A lone tryptophan sits among the leucines and valines of a largely helical binding site on the target, a DUF4404 family protein from Cytophagales. Its partner here is a helical minibinder of 68 residues. All the structures and effects on binding that follow are inferred by computation, not observed in experiments.

Target sequence: MATTSPTSQLDATLATLQGGLNKITDAASADLAGWLKTLHGNADLADVAQELQRLHDAIAHNQHGTIADSLSALSEQTKQAAVTATPDSQSRLYQLSDVLKQAAGQVGA

Starting binder sequence: SELMAILEESIEAAQEERERGEGARPGAKLSRRKARALRRLLRYIIRTFREAFIDNPENQAAKAANNN

The two are predicted to dock like this:
Amino acid sequence: MATTSPTSQLDATLATLQGGLNKITDAASADLAGWLKTLHGNADLADVAQELQRLHDAIAHNQHGTIADSLSALSEQTKQAAVTATPDSQSRLYQLSDVLKQAAGQVGA
Amino acid sequence: SELMAILEESIEAAQEERERGEGARPGAKLSRRKARALRRLLRYIIRTFREAFIDNPENQAAKAANNN
Repeated sequence: MATTSPTSQLDATLATLQGGLNKITDAASADLAGWLKTLHGNADLADVAQELQRLHDAIAHNQHGTIADSLSALSEQTKQAAVTATPDSQSRLYQLSDVLKQAAGQVGA
Repeated sequence: SELMAILEESIEAAQEERERGEGARPGAKLSRRKARALRRLLRYIIRTFREAFIDNPENQAAKAANNN
């Protein structure tokens, strides 16, 4: 039984072996709620947190247009947030913004 | 290069949809592989913002100085 393995890799293994996206989705949803609560606690990140919730819901409901719109909005919000970040964080945030823009184009196509 | 791995998976999922002729249709269902890649990207976005702005006191201090 694969579940007898005591490693943190259980979620990844289930996703690979059985298309257990539902199981990973449940774990990601619990982590998402905690992470979104933390982001909402920061006034500068409340808009990002709201858009991430919108993206999560759109993915869960197969809403291709909403997914693309949310990724595009997140790309812009990430770029804006990067302006005031430390140089290390700024570099990572600009890279993320570019990836989000590319992902939005791929989903929207 | 976790970000690049996530991007590559998203690209591969989109390419698989084009190979099946499904990705070009309006209203096509999101494939399981594409949904997985997007959820990984979602988690990465959240983690990146948390690490950059919430878990980084130096960044918060720099932001406060800019506001003054």

Each design is made from the running best, initially the starting binder, and compared with it.

What does R36W do, putting a tryptophan in the binder's second helix where arginine has no steady contact with the target? The modelled interaction stays about the same, and the change is not kept. The variant cannot be placed reliably on the target, so what the ring touches is uncertain.

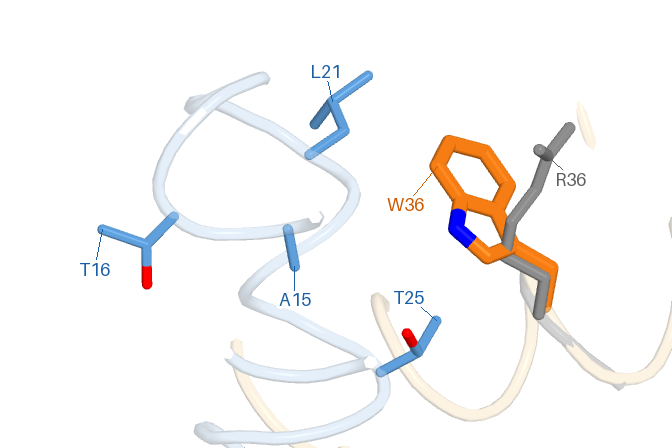
R36W is shown with the old side chain in gray, the new one in orange, and target A15, T16, L21 and T25 in blue. Here and below, any dashes link polar atoms that lie close in one sampled model; some don't hold up in repeat predictions, and the text doesn't count them.

How does F49S fare, given that this second-helix phenylalanine rests against target L45, V48, T78, A81 and L93? The modelled interaction gets weaker, so F49 stays. No dependable binding pose emerges, but a small polar serine probably leaves this largely hydrophobic pocket unfilled.

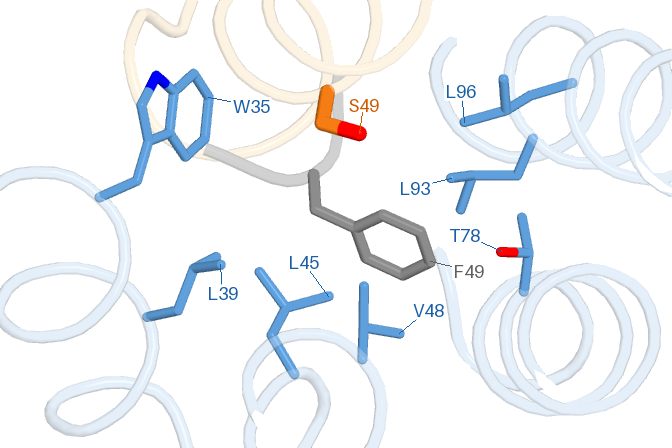
F49S is shown with target L45, V48, T78 and L93.

What if that pocket receives a valine, F49V, while L3S replaces a first-helix leucine touching target Q95, L96 and V99? The pair weakens the modelled interaction and is dropped. The pose is again uncertain. Both changes remove nonpolar surface, a plausible cause, though their effects cannot be separated.

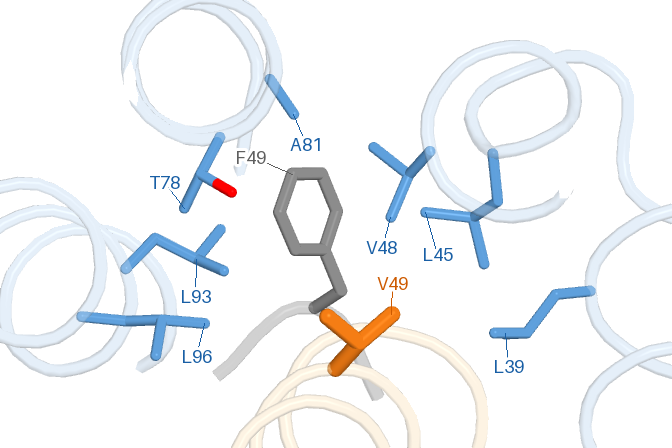
F49V appears among target L45, V48, T78, A81 and L93.

Does A28E matter in the binder's loop, where the alanine's backbone hydrogen-bonds to target H64? The modelled interaction hardly moves, and alanine remains. The glutamate's contacts cannot be assigned with confidence, but a backbone bond may depend little on the side chain.

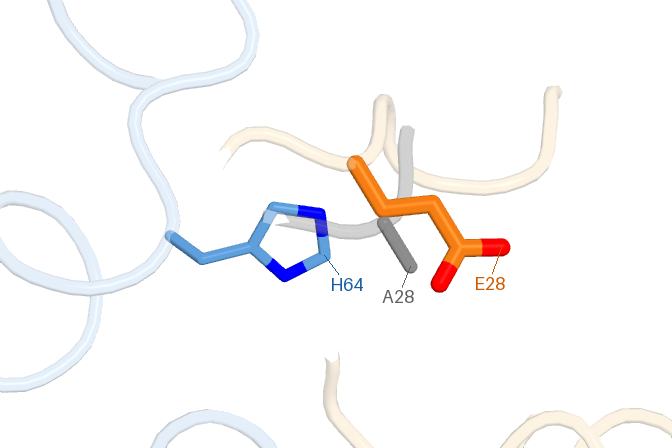
A28E is shown near target H64, with the variant laid onto the earlier design's pose.

What comes of I46L, which shifts the branch point of a second-helix side chain lying against target W35? There is no appreciable difference in the modelled interaction, and the start remains the running best. The two residues are alike in size and hydrophobicity, which may explain this, although there is no trustworthy pose to check.

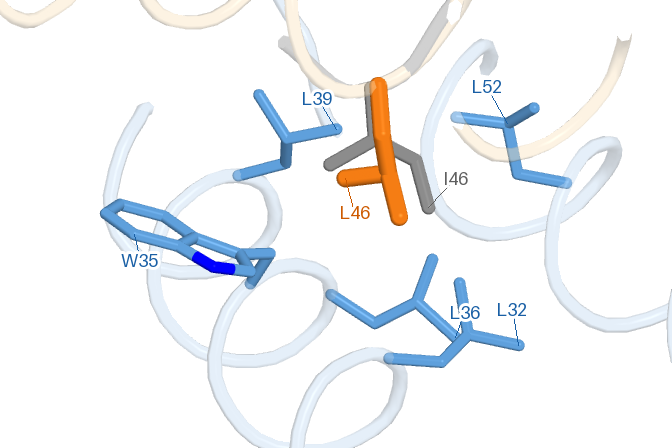
I46L is shown with target L32, W35, L36, L39 and L52.

How about I11Y with T48E, replacing a first-helix isoleucine against target Q106 and a second-helix threonine against target L96? The modelled interaction holds roughly level, and neither is kept. The tyrosine still meets Q106, while the glutamate retains L96 and adds a salt bridge to target R92. Such a bridge may bring little because both charges must give up some contact with water.

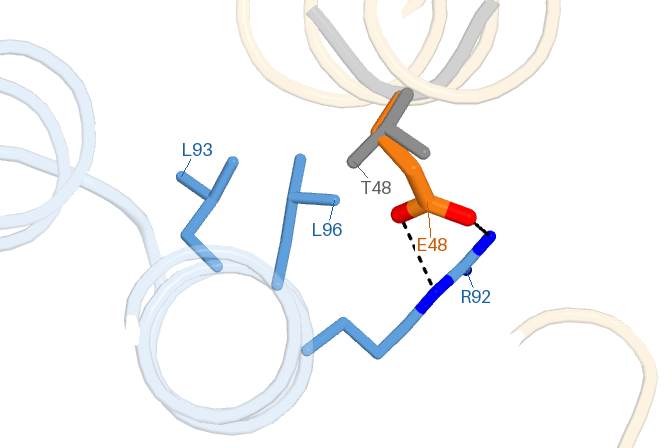
T48E appears beside target R92, L93 and L96.

What happens when S10I replaces a first-helix serine that hydrogen-bonds to target Q106? The modelled interaction gets much stronger, and this design becomes the running best. The isoleucine only grazes target A103 and Q106, so contacts alone do not explain so large an effect. It may suit the helix or its nonpolar surroundings better than serine does.

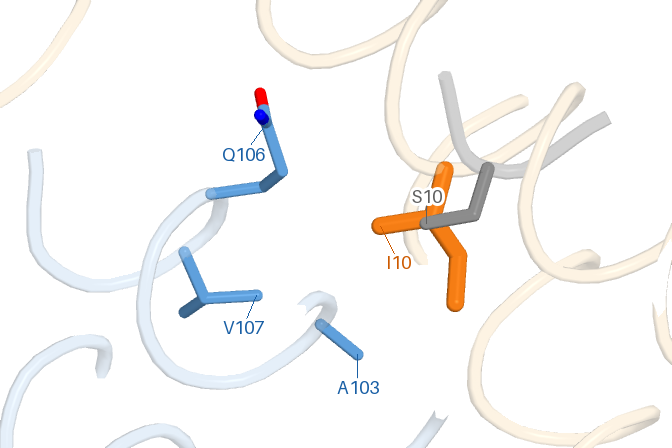
S10I is shown with target A103, Q106 and V107.

With S10I in place, what does L42V do to a second-helix position that lies against target L52, L55 and H56? It leaves the modelled interaction much as it was and is not carried forward. Of those partners valine keeps only L55, while binder I54 picks up target W35. The leucine's full reach seems dispensable.

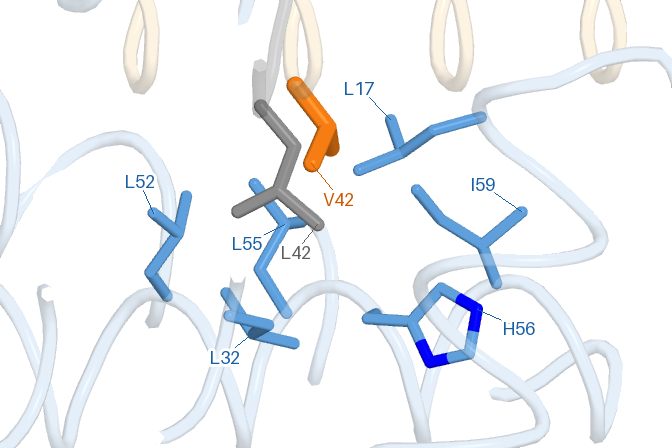
L42V is shown with target L52, L55, H56 and I59.

Does R50I make a difference, removing the charge from a second-helix residue that leans on target W35? The modelled interaction is essentially unchanged, so arginine stays. Isoleucine touches the same tryptophan, suggesting that the contact relies on a stretch of hydrocarbon, which either side chain supplies.

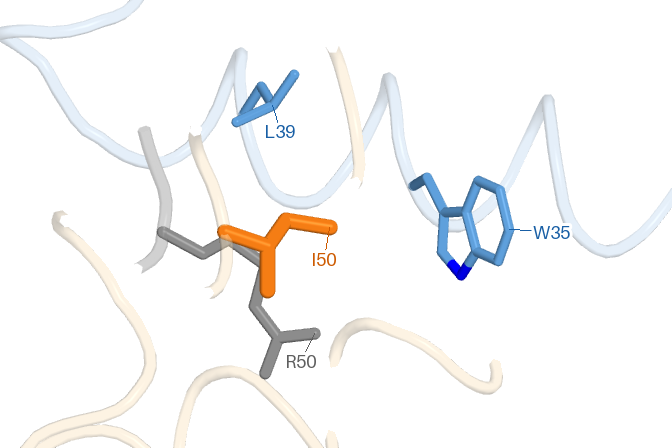
R50I appears next to target W35 and L39.

What about N59Y in the binder's third helix, where the running best's asparagine makes no lasting contact with the target? The modelled interaction strengthens, and N59Y joins S10I in the running best. The tyrosine brushes target D44, T84, A85 and T86. Elsewhere, binder K63 gains a hydrogen bond to target N42, though binder E58 comes near the like charge of target D88. The larger side chain may help settle this helix against the target's loops.

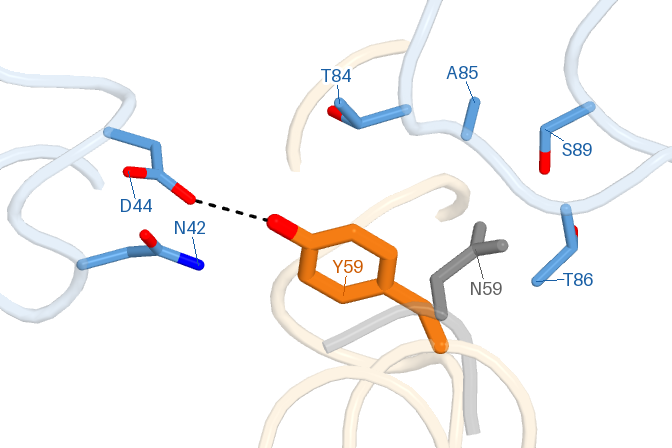
N59Y is shown with target N42, D44, T84, A85 and T86.

How does the second helix respond to L41Y and Y44W, which enlarge residues touching target L100 and L96, respectively? The modelled interaction becomes far weaker, and both are discarded. The new tyrosine contacts target L71, V99, L100 and A103 and hydrogen-bonds to the backbone of V99 and L100, while the tryptophan merely skims target R92. Other contacts rearrange: some appear, but binder L3 and A14 lose target Q95 and Q106. The added bulk may push the helices out of their fit, although neither change can be blamed alone.

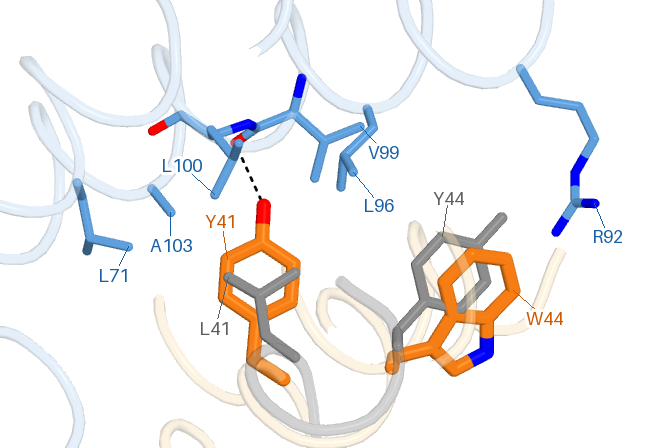
L41Y and Y44W are shown with target L71, R92, L96, V99, L100 and A103.

What follows from G23R, at a loop glycine with no steady target contact, together with K34L, at a second-helix lysine resting on target V107? The result is a stronger modelled interaction, and both enter the running best. The arginine lies against target H64 and hydrogen-bonds to the backbone of target V107 and A109, while the leucine has no settled partner on the target. Binder E17 gains a hydrogen bond to H64 as binder A28 loses its own, and binder L7 leaves target A103. Arginine is well suited to the free carbonyls at a helix end, a plausible reason for the gain, but K34L may contribute too.

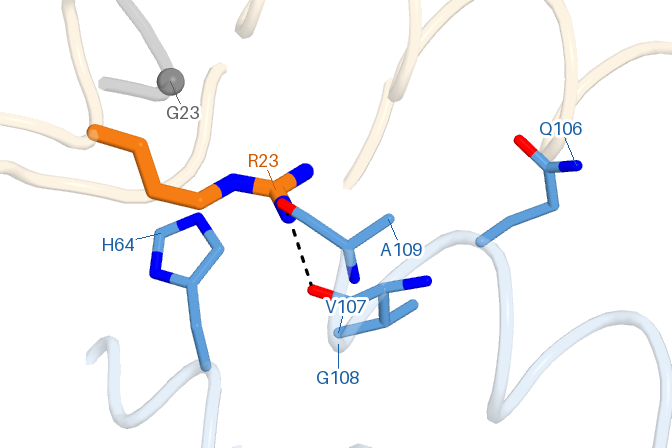
G23R appears with target H64, Q106, V107, G108 and A109.

What of R18F with Y59H, when the first-helix arginine hydrogen-bonds to target Q106 and touches A109, and the tyrosine now hydrogen-bonds to target D44? Together they make the modelled interaction weaker, and the running best stands. Phenylalanine finds no steady contact, and histidine only just reaches target T86. Binder R23 also loses target H64 and its bond to V107, although the second helix gains packing on target L32 and L36. The lost polar contacts probably outweigh that packing, with each change's share unknown.

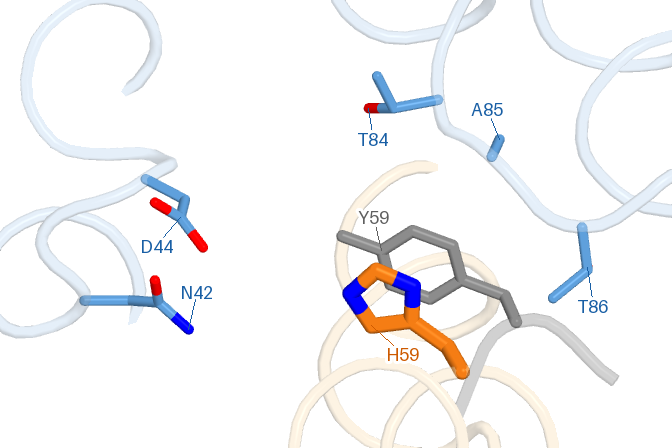
Y59H is shown with target N42, D44, T84, A85 and T86.

How do L41K and E51Q fare in the second helix, replacing the leucine on target L100 and a glutamate salt-bridged to target R92? The modelled interaction weakens sharply, so neither is kept. Lysine lies against target L100 and A103, and glutamine holds R92 through a hydrogen bond. A charge in such nonpolar surroundings is likely costly, though losing the salt bridge may matter as well.

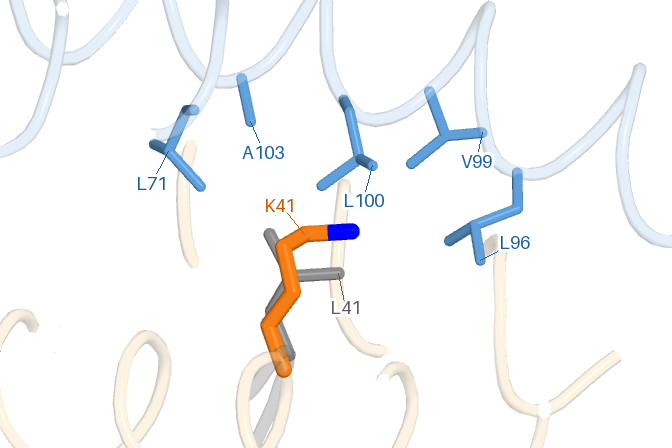
L41K appears among target L71, L96, V99, L100 and A103.

Is anything altered by R39Q, at a second-helix arginine now only lightly touching target I59? The modelled interaction is about as strong as before, and R39 remains. Glutamine makes glancing contact with target I24 and I59, which suggests a peripheral position where the charge matters little.

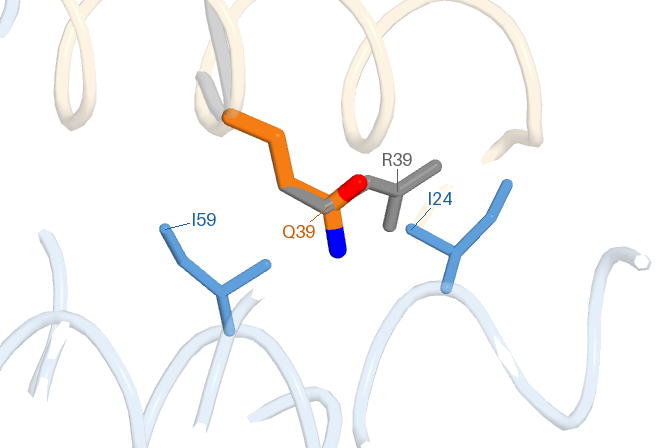
R39Q is shown beside target I24 and I59.

Does L42V behave differently in the present running best, where the leucine still meets target L52, L55 and H56? Once more the modelled interaction barely shifts, and leucine is retained. Valine again touches only L55, so the tolerance seems to hold in both backgrounds.

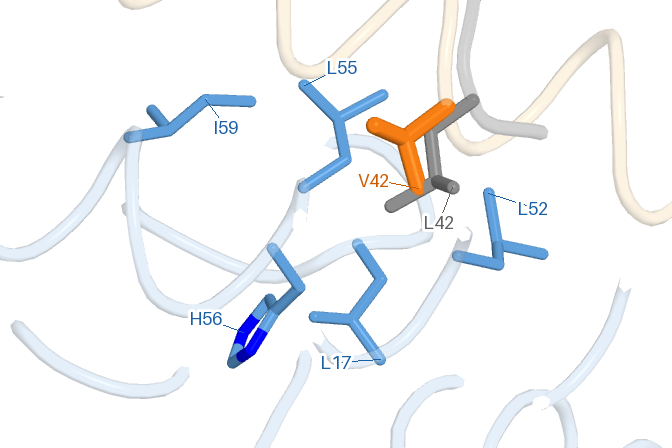
L42V is shown with target L17, L52, L55, H56 and I59.

And what if that same L42V comes with K63A, removing a third-helix lysine that hydrogen-bonds to target N42 and forms a salt bridge with target D44? The modelled interaction stays about level, and the pair is not adopted. Valine keeps target L55, alanine has no steady contact, and binder I46 and I54 lose target W35 and L45, respectively. The lysine's bonds may be exposed enough for water to replace them cheaply.

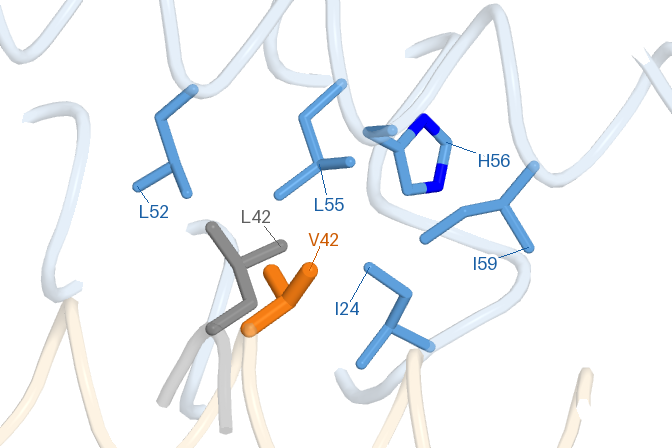
L42V appears with target I24, L52, L55, H56 and I59.

The best design overall carries S10I, G23R, K34L and N59Y. Its modelled interaction is far stronger than that of the start, and its interface is predicted with confidence.

Final binder sequence: SELMAILEEIIEAAQEERERGERARPGAKLSRRLARALRRLLRYIIRTFREAFIDNPEYQAAKAANNN

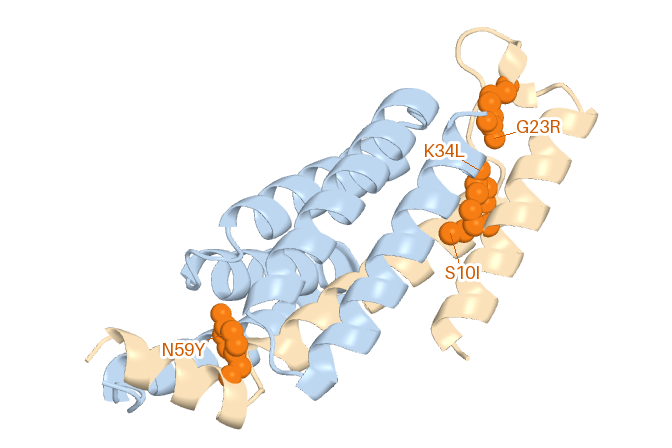
The whole final complex is shown with the target in pale blue, the binder in pale orange, and side chains that differ from the start as orange spheres.

Against this target, the predictions favor a hydrophobic core supplied mainly by the binder's second helix. Position 49 appears to need a large nonpolar side chain such as phenylalanine for the pocket around target L45, V48, T78 and A81, and position 41 is best left as leucine against target L100. Binder L38, I45, F53 and I54 extend that surface, though they are untested here, and binder L3 and L7 cover target V99. At binder position 10, isoleucine is strongly favored over serine.

Around the rim, the predictions favor arginines at binder positions 18 and 23, reaching the end of the target's last helix, with the caveat that neither is tested alone and R23 arrives with L34. They also favor tyrosine at binder position 59, near target D44. Binder positions 28, 36, 39, 42, 46 and 50 tolerate the single changes tried. What they suggest avoiding is shrinking binder F49, enlarging positions 41 and 44 together, or placing a charge at 41 while giving up the salt bridge from binder E51 to target R92.